The binder, an antibody Fv, covered a mostly helical surface of a DUF3168 domain-containing protein from Enterobacteriaceae. There, nonpolar side chains lay among acidic ones, beside a loop rich in small residues. All structures and outcomes here were computed, so each change in binding is a prediction rather than a measurement.

Target: MTEDDLYPLLASLAGGKVYPYVAPLGSDGQPSIAPPWVIFSIITNVAADVLCGQAESVVSVQVDVYSSAITEARTIRDMALDAVQMLKPESIVKTPGYETDLRYHRATLEFQLTV

Starting design: VH: QVQLLESGAVLARPGTSVKISCKASGFSLADHIMHWVKQRPGQGLEWIGGNIAAGDKRMYDPKFQGRVTITADTSTSTVFMELSSLRSEDTAVYYCARADLITLSYWGQGTLVTVSS VL: DIQMTQSPSSLSASVGDRVTITCKASQDIYKWLSWYQQKPEKAPKSLIYYKGILSDGVPSRFSGSGSGTDYTLTISSLQPEDFATYYCLQSTPYSNTFGGGTKVEIK

This is the structural model for those sequences.
Amino acid sequence: MTEDDLYPLLASLAGGKVYPYVAPLGSDGQPSIAPPWVIFSIITNVAADVLCGQAESVVSVQVDVYSSAITEARTIRDMALDAVQMLKPESIVKTPGYETDLRYHRATLEFQLTV
Amino acid sequence: QVQLLESGAVLARPGTSVKISCKASGFSLADHIMHWVKQRPGQGLEWIGGNIAAGDKRMYDPKFQGRVTITADTSTSTVFMELSSLRSEDTAVYYCARADLITLSYWGQGTLVTVSS
Amino acid sequence: DIQMTQSPSSLSASVGDRVTITCKASQDIYKWLSWYQQKPEKAPKSLIYYKGILSDGVPSRFSGSGSGTDYTLTISSLQPEDFATYYCLQSTPYSNTFGGGTKVEIK
């Protein structure tokens, strides 16, 4: 599982403003794009070993939606969850937030995939 | 105010190409996916393709793959659609549209392309 | 490729009637669907998208519902200005397909 497996499923969200790990930054170190935008991150968890020498990995995926409107952030997060359903996500967690430094609402989606 | 202004009507011969434009005002092309939609006289709507400016990506319906090219010029805030090897069934109105999420919220006025021998 | 079957292709109704239009997808589209109204010689107008979210300025007599492969547009009390052709559009990633359209005529 790589970014190239996830990006196509998320790519139409937020007007195409979908980025792995970090949003585009300006010279001031702040995001150089207007909300909404989507960040996704892939975190490889501890591999599960099996007796026959084939290991399965559990990856954690985090999707963060930033918007000036909380309802927009939540809508895009729900669409992200729907977009990844074909991957059969497990351990789904939705977390609200607010980025005081950026002055935007954040809606976070976390899930796990067995790869 | 969000506005999409398309180029004027085109009369073309079979086997030639046409390039039509869609000038956007009131927003940045970098923030939105722009779509092209075909409608033959008396017929329904047909999706042609789209431009994802933020990722420098294009997407096309397989029926148009190989004959259509969608480009964008952010410095002039204009999206283009070029259709090659024109046929009589390409006679249609061509719309550009801006997507908000999955919905096509703003539409150009349409460009009539007439293909005749 | 995802096929969209829209029905009926046309219907006639009286002012005040409840009108129902359906779209069926060839596979699950996870509510990634929108509805449009088009009047003769005009560009389409966005009505409803996703989980039944109304586009700006759309009257509340319009509603959308559905999940999986089956989706419905409802006009709860048809008005004279609702005489138009209606289209659904599925928009799963990198795939966009219009339904065939439904022409709504006032009796």

Numbering runs sequentially along each chain, and binder residues are labeled VH or VL. At the start, VH CDR1 and CDR2 lay against the target loop from S12 to K17, while VL CDR3 covered target P8, L9 and A11. VH CDR3, VL W32 and VL Y50 converged on target M79.

The first variant combined K to Y at VH position 57 with W to F at VL position 32. The pair was predicted to boost binding, and both substitutions were carried forward. The lysine had only grazed target Y7, whereas the tyrosine rested on target A11. At VL 32, the smaller ring kept target M79 and A83 and exchanged L13 for D82. VH I33 also gained a backbone hydrogen bond with target G15, while VH D31 lost its salt bridge to target K17. Neither substitution could be credited alone.

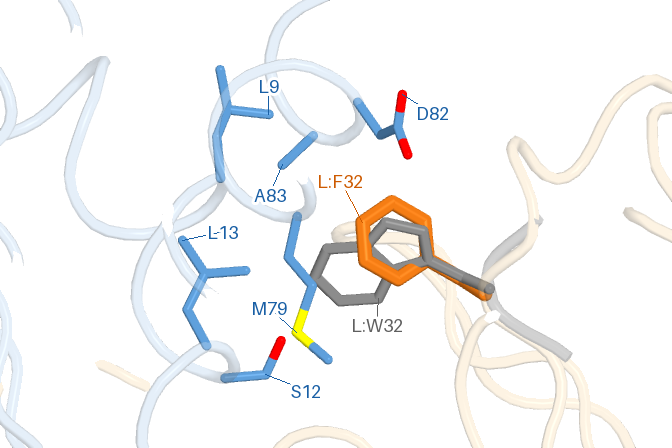
W to F at VL position 32 near target L13, M79, D82 and A83, with the old side chain gray, the new one orange and target residues blue. Dashes in these pictures mark polar contacts in a single prediction; the text goes by what most predictions agree on, which may be fewer bonds.

Changing D to Q at VH position 100 was predicted to make little difference, and aspartate stayed. Both residues merely brushed target G15, suggesting that the charge mattered little there.

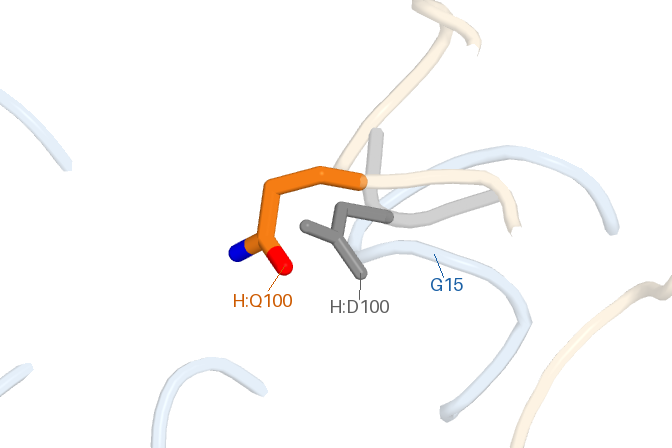
D to Q at VH position 100, beside target G15.

The calculation disfavored P to L at VL position 93, and the substitution was dropped. Proline had touched target L9 and A83, but leucine kept only L9. The compact, rigid ring may have fitted better between the two helices.

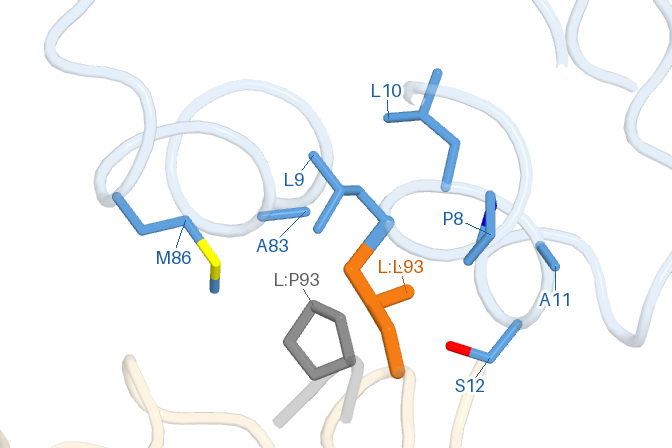
P to L at VL position 93, near target L9, A83 and M86.

Next door, Y to I at VL position 94 was predicted to be harmless, but brought no gain and was not kept. Tyrosine had leaned on target L9, while isoleucine only skimmed target M86, so the ring's contact appeared dispensable.

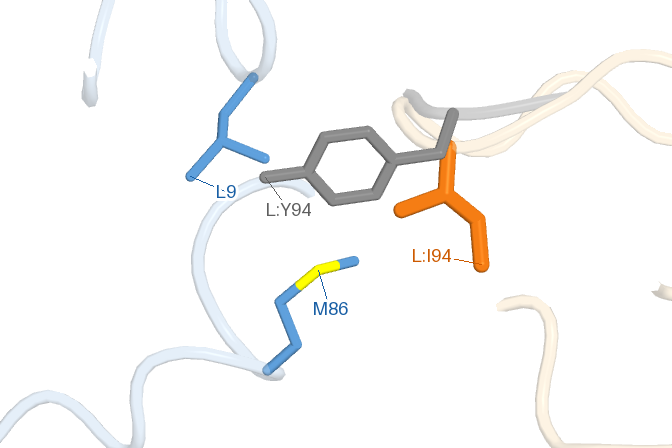
Y to I at VL position 94, with target L9 and M86.

Substituting Y to L at VL position 50 was computed to be strongly unfavorable, and tyrosine was retained. It had lain across target T75, D78 and M79, forming hydrogen bonds to D82 and to the backbone of D78 and M79. The variant could not be placed reliably on the target, perhaps because leucine offered neither a broad ring nor a hydroxyl.

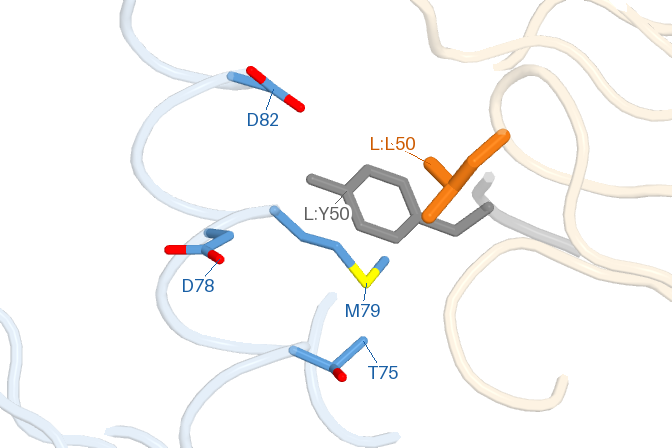
Y to L at VL position 50, with target T75, D78, M79 and D82.

A variant with Y to T at VH position 57 was predicted to diminish binding and was set aside. Tyrosine had reached target A11, whereas threonine, probably too short, made no lasting contact. VH D31 also lost touch with target K17.

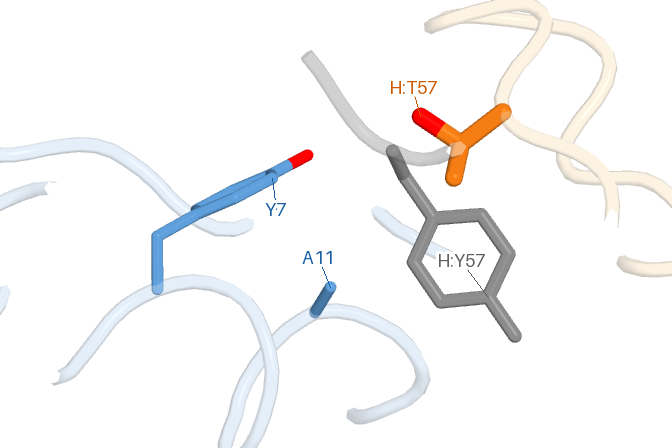
Y to T at VH position 57, near target Y7 and A11.

The calculation favored I to F at VH position 33, and this variant became the best design so far. Isoleucine had sat against target S12, G15 and G16. Phenylalanine covered A11 and S12 and preserved the backbone hydrogen bond with G15. Around it, VH I52 met target A11, VH Y57 met target P8, and VH I102 met target S12. A flat ring plausibly suited this patch of small residues and helped neighboring loops settle.

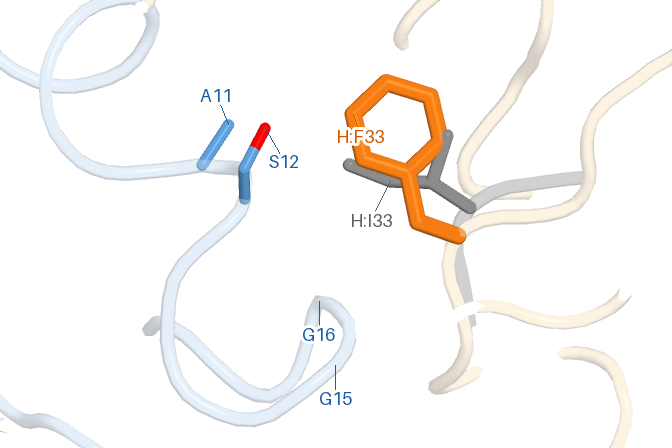
I to F at VH position 33, with target A11, S12, G15 and G16.

Changing Y to K at VL position 50 was predicted to be very harmful, and the variant was discarded. No dependable bound structure emerged. Although the tyrosine had contacted the acidic target residues D78 and D82, a positive charge apparently could not replace its packing and hydrogen bonds.

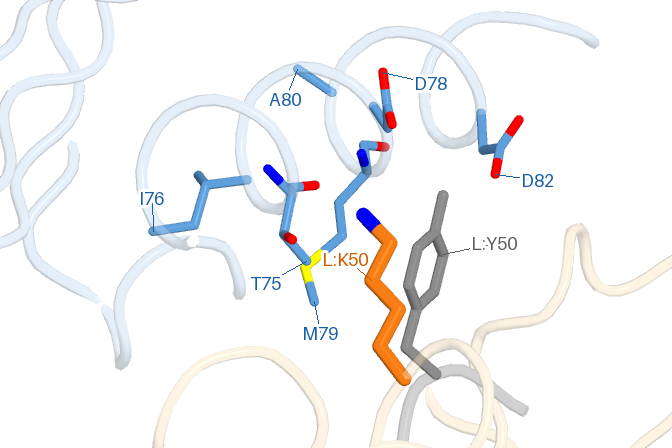
Y to K at VL position 50, laid onto the earlier design's pose near target T75, D78, M79 and D82.

At VH position 31, D to R was computed to be unfavorable, so aspartate remained. It had rested against target K17 and hydrogen bonded to Y19. Arginine made only glancing contact with target G15, G16, Y19 and P24, and VH I52 lost target A11. The missing hydrogen bond and repulsion from the target lysine were plausible causes.

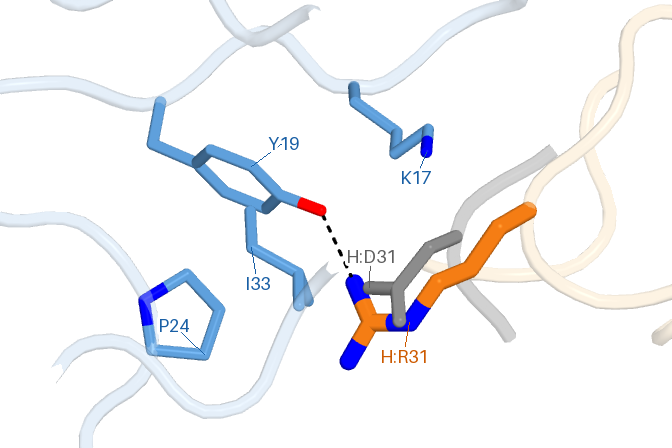
D to R at VH position 31, near target K17, Y19, P24 and I33.

Another variant paired Y to W at VL position 30 with F to G at VL position 32. It was predicted to diminish binding greatly, and neither substitution was kept. Tryptophan preserved the tyrosine's contacts with target D82 and Q85, but glycine gave up the phenylalanine's hold on target M79, D82 and A83. Removing that ring was the likelier cause, although the substitutions were not tested separately.

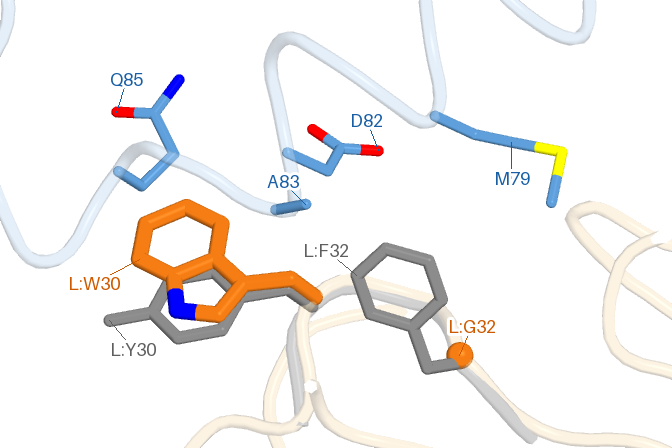
Y to W at VL position 30 and F to G at VL position 32, with target M79, D82, A83 and Q85.

K to A at VL position 51 was computed to be neutral and was not adopted. The lysine had formed a salt bridge with target D78 at the start, but in the best design so far it had no stable contact, and alanine made none either. Losses elsewhere, including a salt bridge from VL K31 to target D82, carried no evident cost.

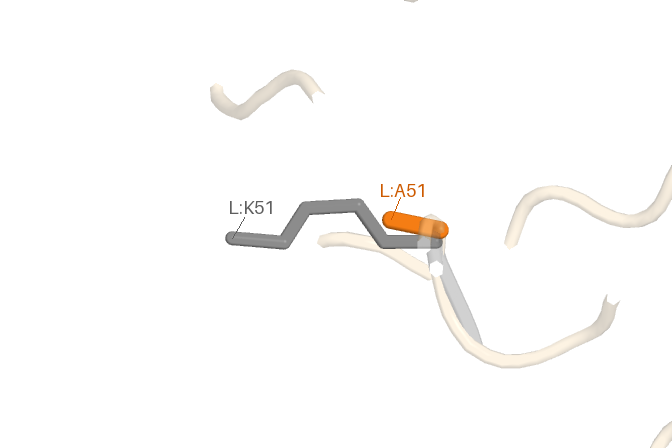
K to A at VL position 51, with no target residue close enough to be drawn.

Predicted binding hardly moved with Y to S at VL position 94, and tyrosine stayed. Serine lost target L9 and found no replacement, again suggesting that a large side chain was optional here.

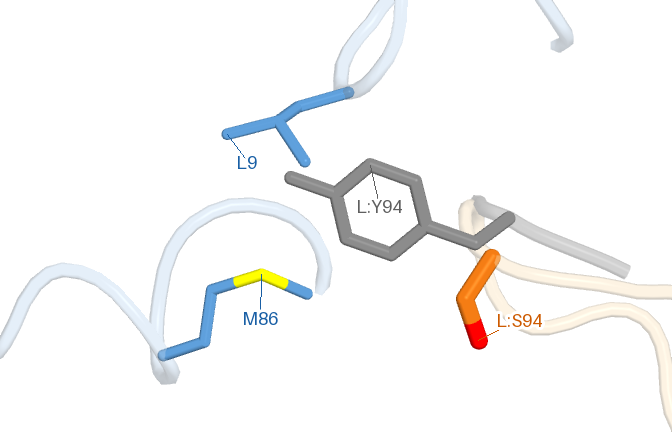
Y to S at VL position 94, with target L9 and M86.

The substitution Y to V at VL position 30 was predicted to be harmless, without displacing the best design so far. Valine kept target D82 but lost Q85. Other contacts shifted both ways: VL K51 regained its salt bridge to target D78, for example, while VH I102 left target S12.

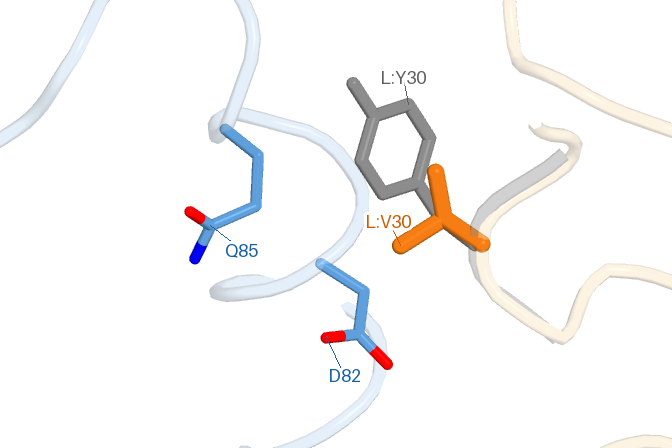
Y to V at VL position 30, beside target D82 and Q85.

Combining Y to N at VL position 30 with Y to W at VL position 94 was neither favored nor disfavored by the calculation, and both tyrosines remained. Asparagine loosened the contacts with target D82 and Q85, while tryptophan lay on target M86 instead of L9. This fitted the tolerance that each position had shown alone.

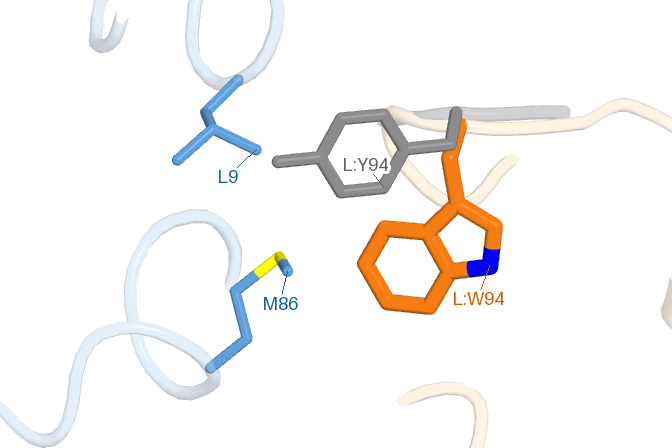
Y to W at VL position 94, with target L9 and M86.

At VH position 101, L to I was predicted to be helpful and was carried forward. Leucine had touched target I76 and formed a backbone hydrogen bond with G15. Isoleucine kept both, added a backbone hydrogen bond with target A14, and reached E72 and M79, although VH I102 lost its own contact with that methionine. Branching closer to the backbone may have seated the residue more snugly between the target's loop and helix.

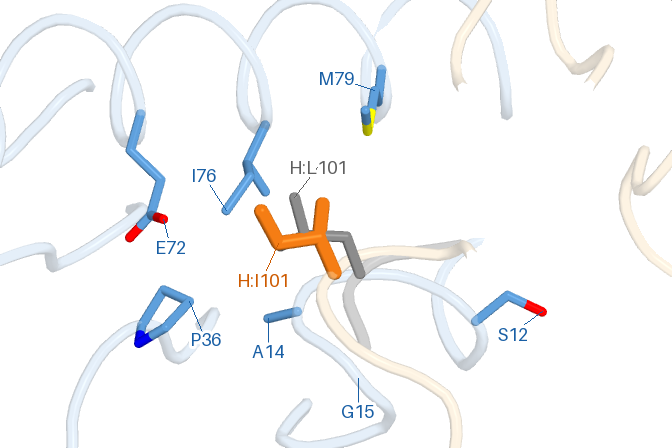
L to I at VH position 101, with target A14, G15, E72, I76 and M79.

Changing I to W at VH position 101 was strongly disfavored by the calculation, and isoleucine was retained. Tryptophan still touched target E72, I76 and M79, and added T75 and a hydrogen bond to E72. However, the backbone hydrogen bonds with target A14 and G15 disappeared, as did contacts from VH I52 to target G16 and from VL Y30 to target D82. The bulky ring probably pushed the binder away from the target loop.

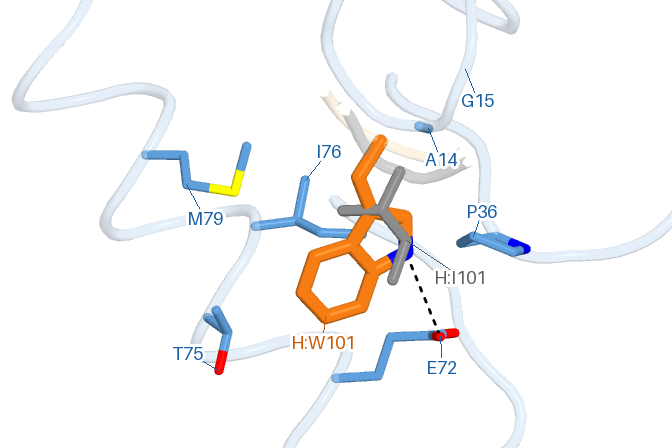
I to W at VH position 101, with target A14, G15, E72, T75, I76 and M79.

The best design overall carried I to F at VH position 33, K to Y at VH position 57, L to I at VH position 101, and W to F at VL position 32. It was strongly favored over the start by the calculation, and its interface was modelled with confidence.

Final design: VH: QVQLLESGAVLARPGTSVKISCKASGFSLADHFMHWVKQRPGQGLEWIGGNIAAGDYRMYDPKFQGRVTITADTSTSTVFMELSSLRSEDTAVYYCARADIITLSYWGQGTLVTVSS VL: DIQMTQSPSSLSASVGDRVTITCKASQDIYKFLSWYQQKPEKAPKSLIYYKGILSDGVPSRFSGSGSGTDYTLTISSLQPEDFATYYCLQSTPYSNTFGGGTKVEIK

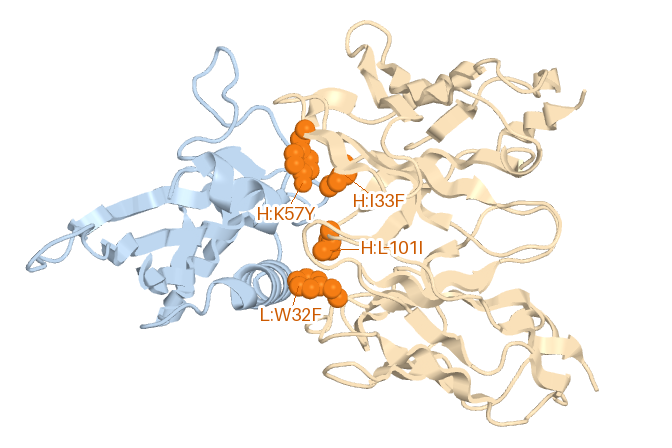
The whole final complex, with the target pale blue, the binder pale orange and side chains that differ from the start as orange spheres.

Taken together, the predictions favored a binder that surrounded target M79 with nonpolar side chains while hydrogen bonding to the backbone of target A14 and G15. Against the M79 helix, they preferred tyrosine at VL 50, isoleucine at VH 101 and, on evidence from paired substitutions only, an aromatic ring at VL 32. Around target A11 they favored aromatic side chains at VH 33 and VH 57, with aspartate at VH 31 facing target K17 and Y19, and proline at VL 93 spanning target L9 and A83. VL 30, VL 51, VL 94 and VH 100 tolerated the neutral replacements described above. The predictions argued against leucine or lysine at VL 50, tryptophan at VH 101, arginine at VH 31, threonine at VH 57, leucine at VL 93 and probably glycine at VL 32.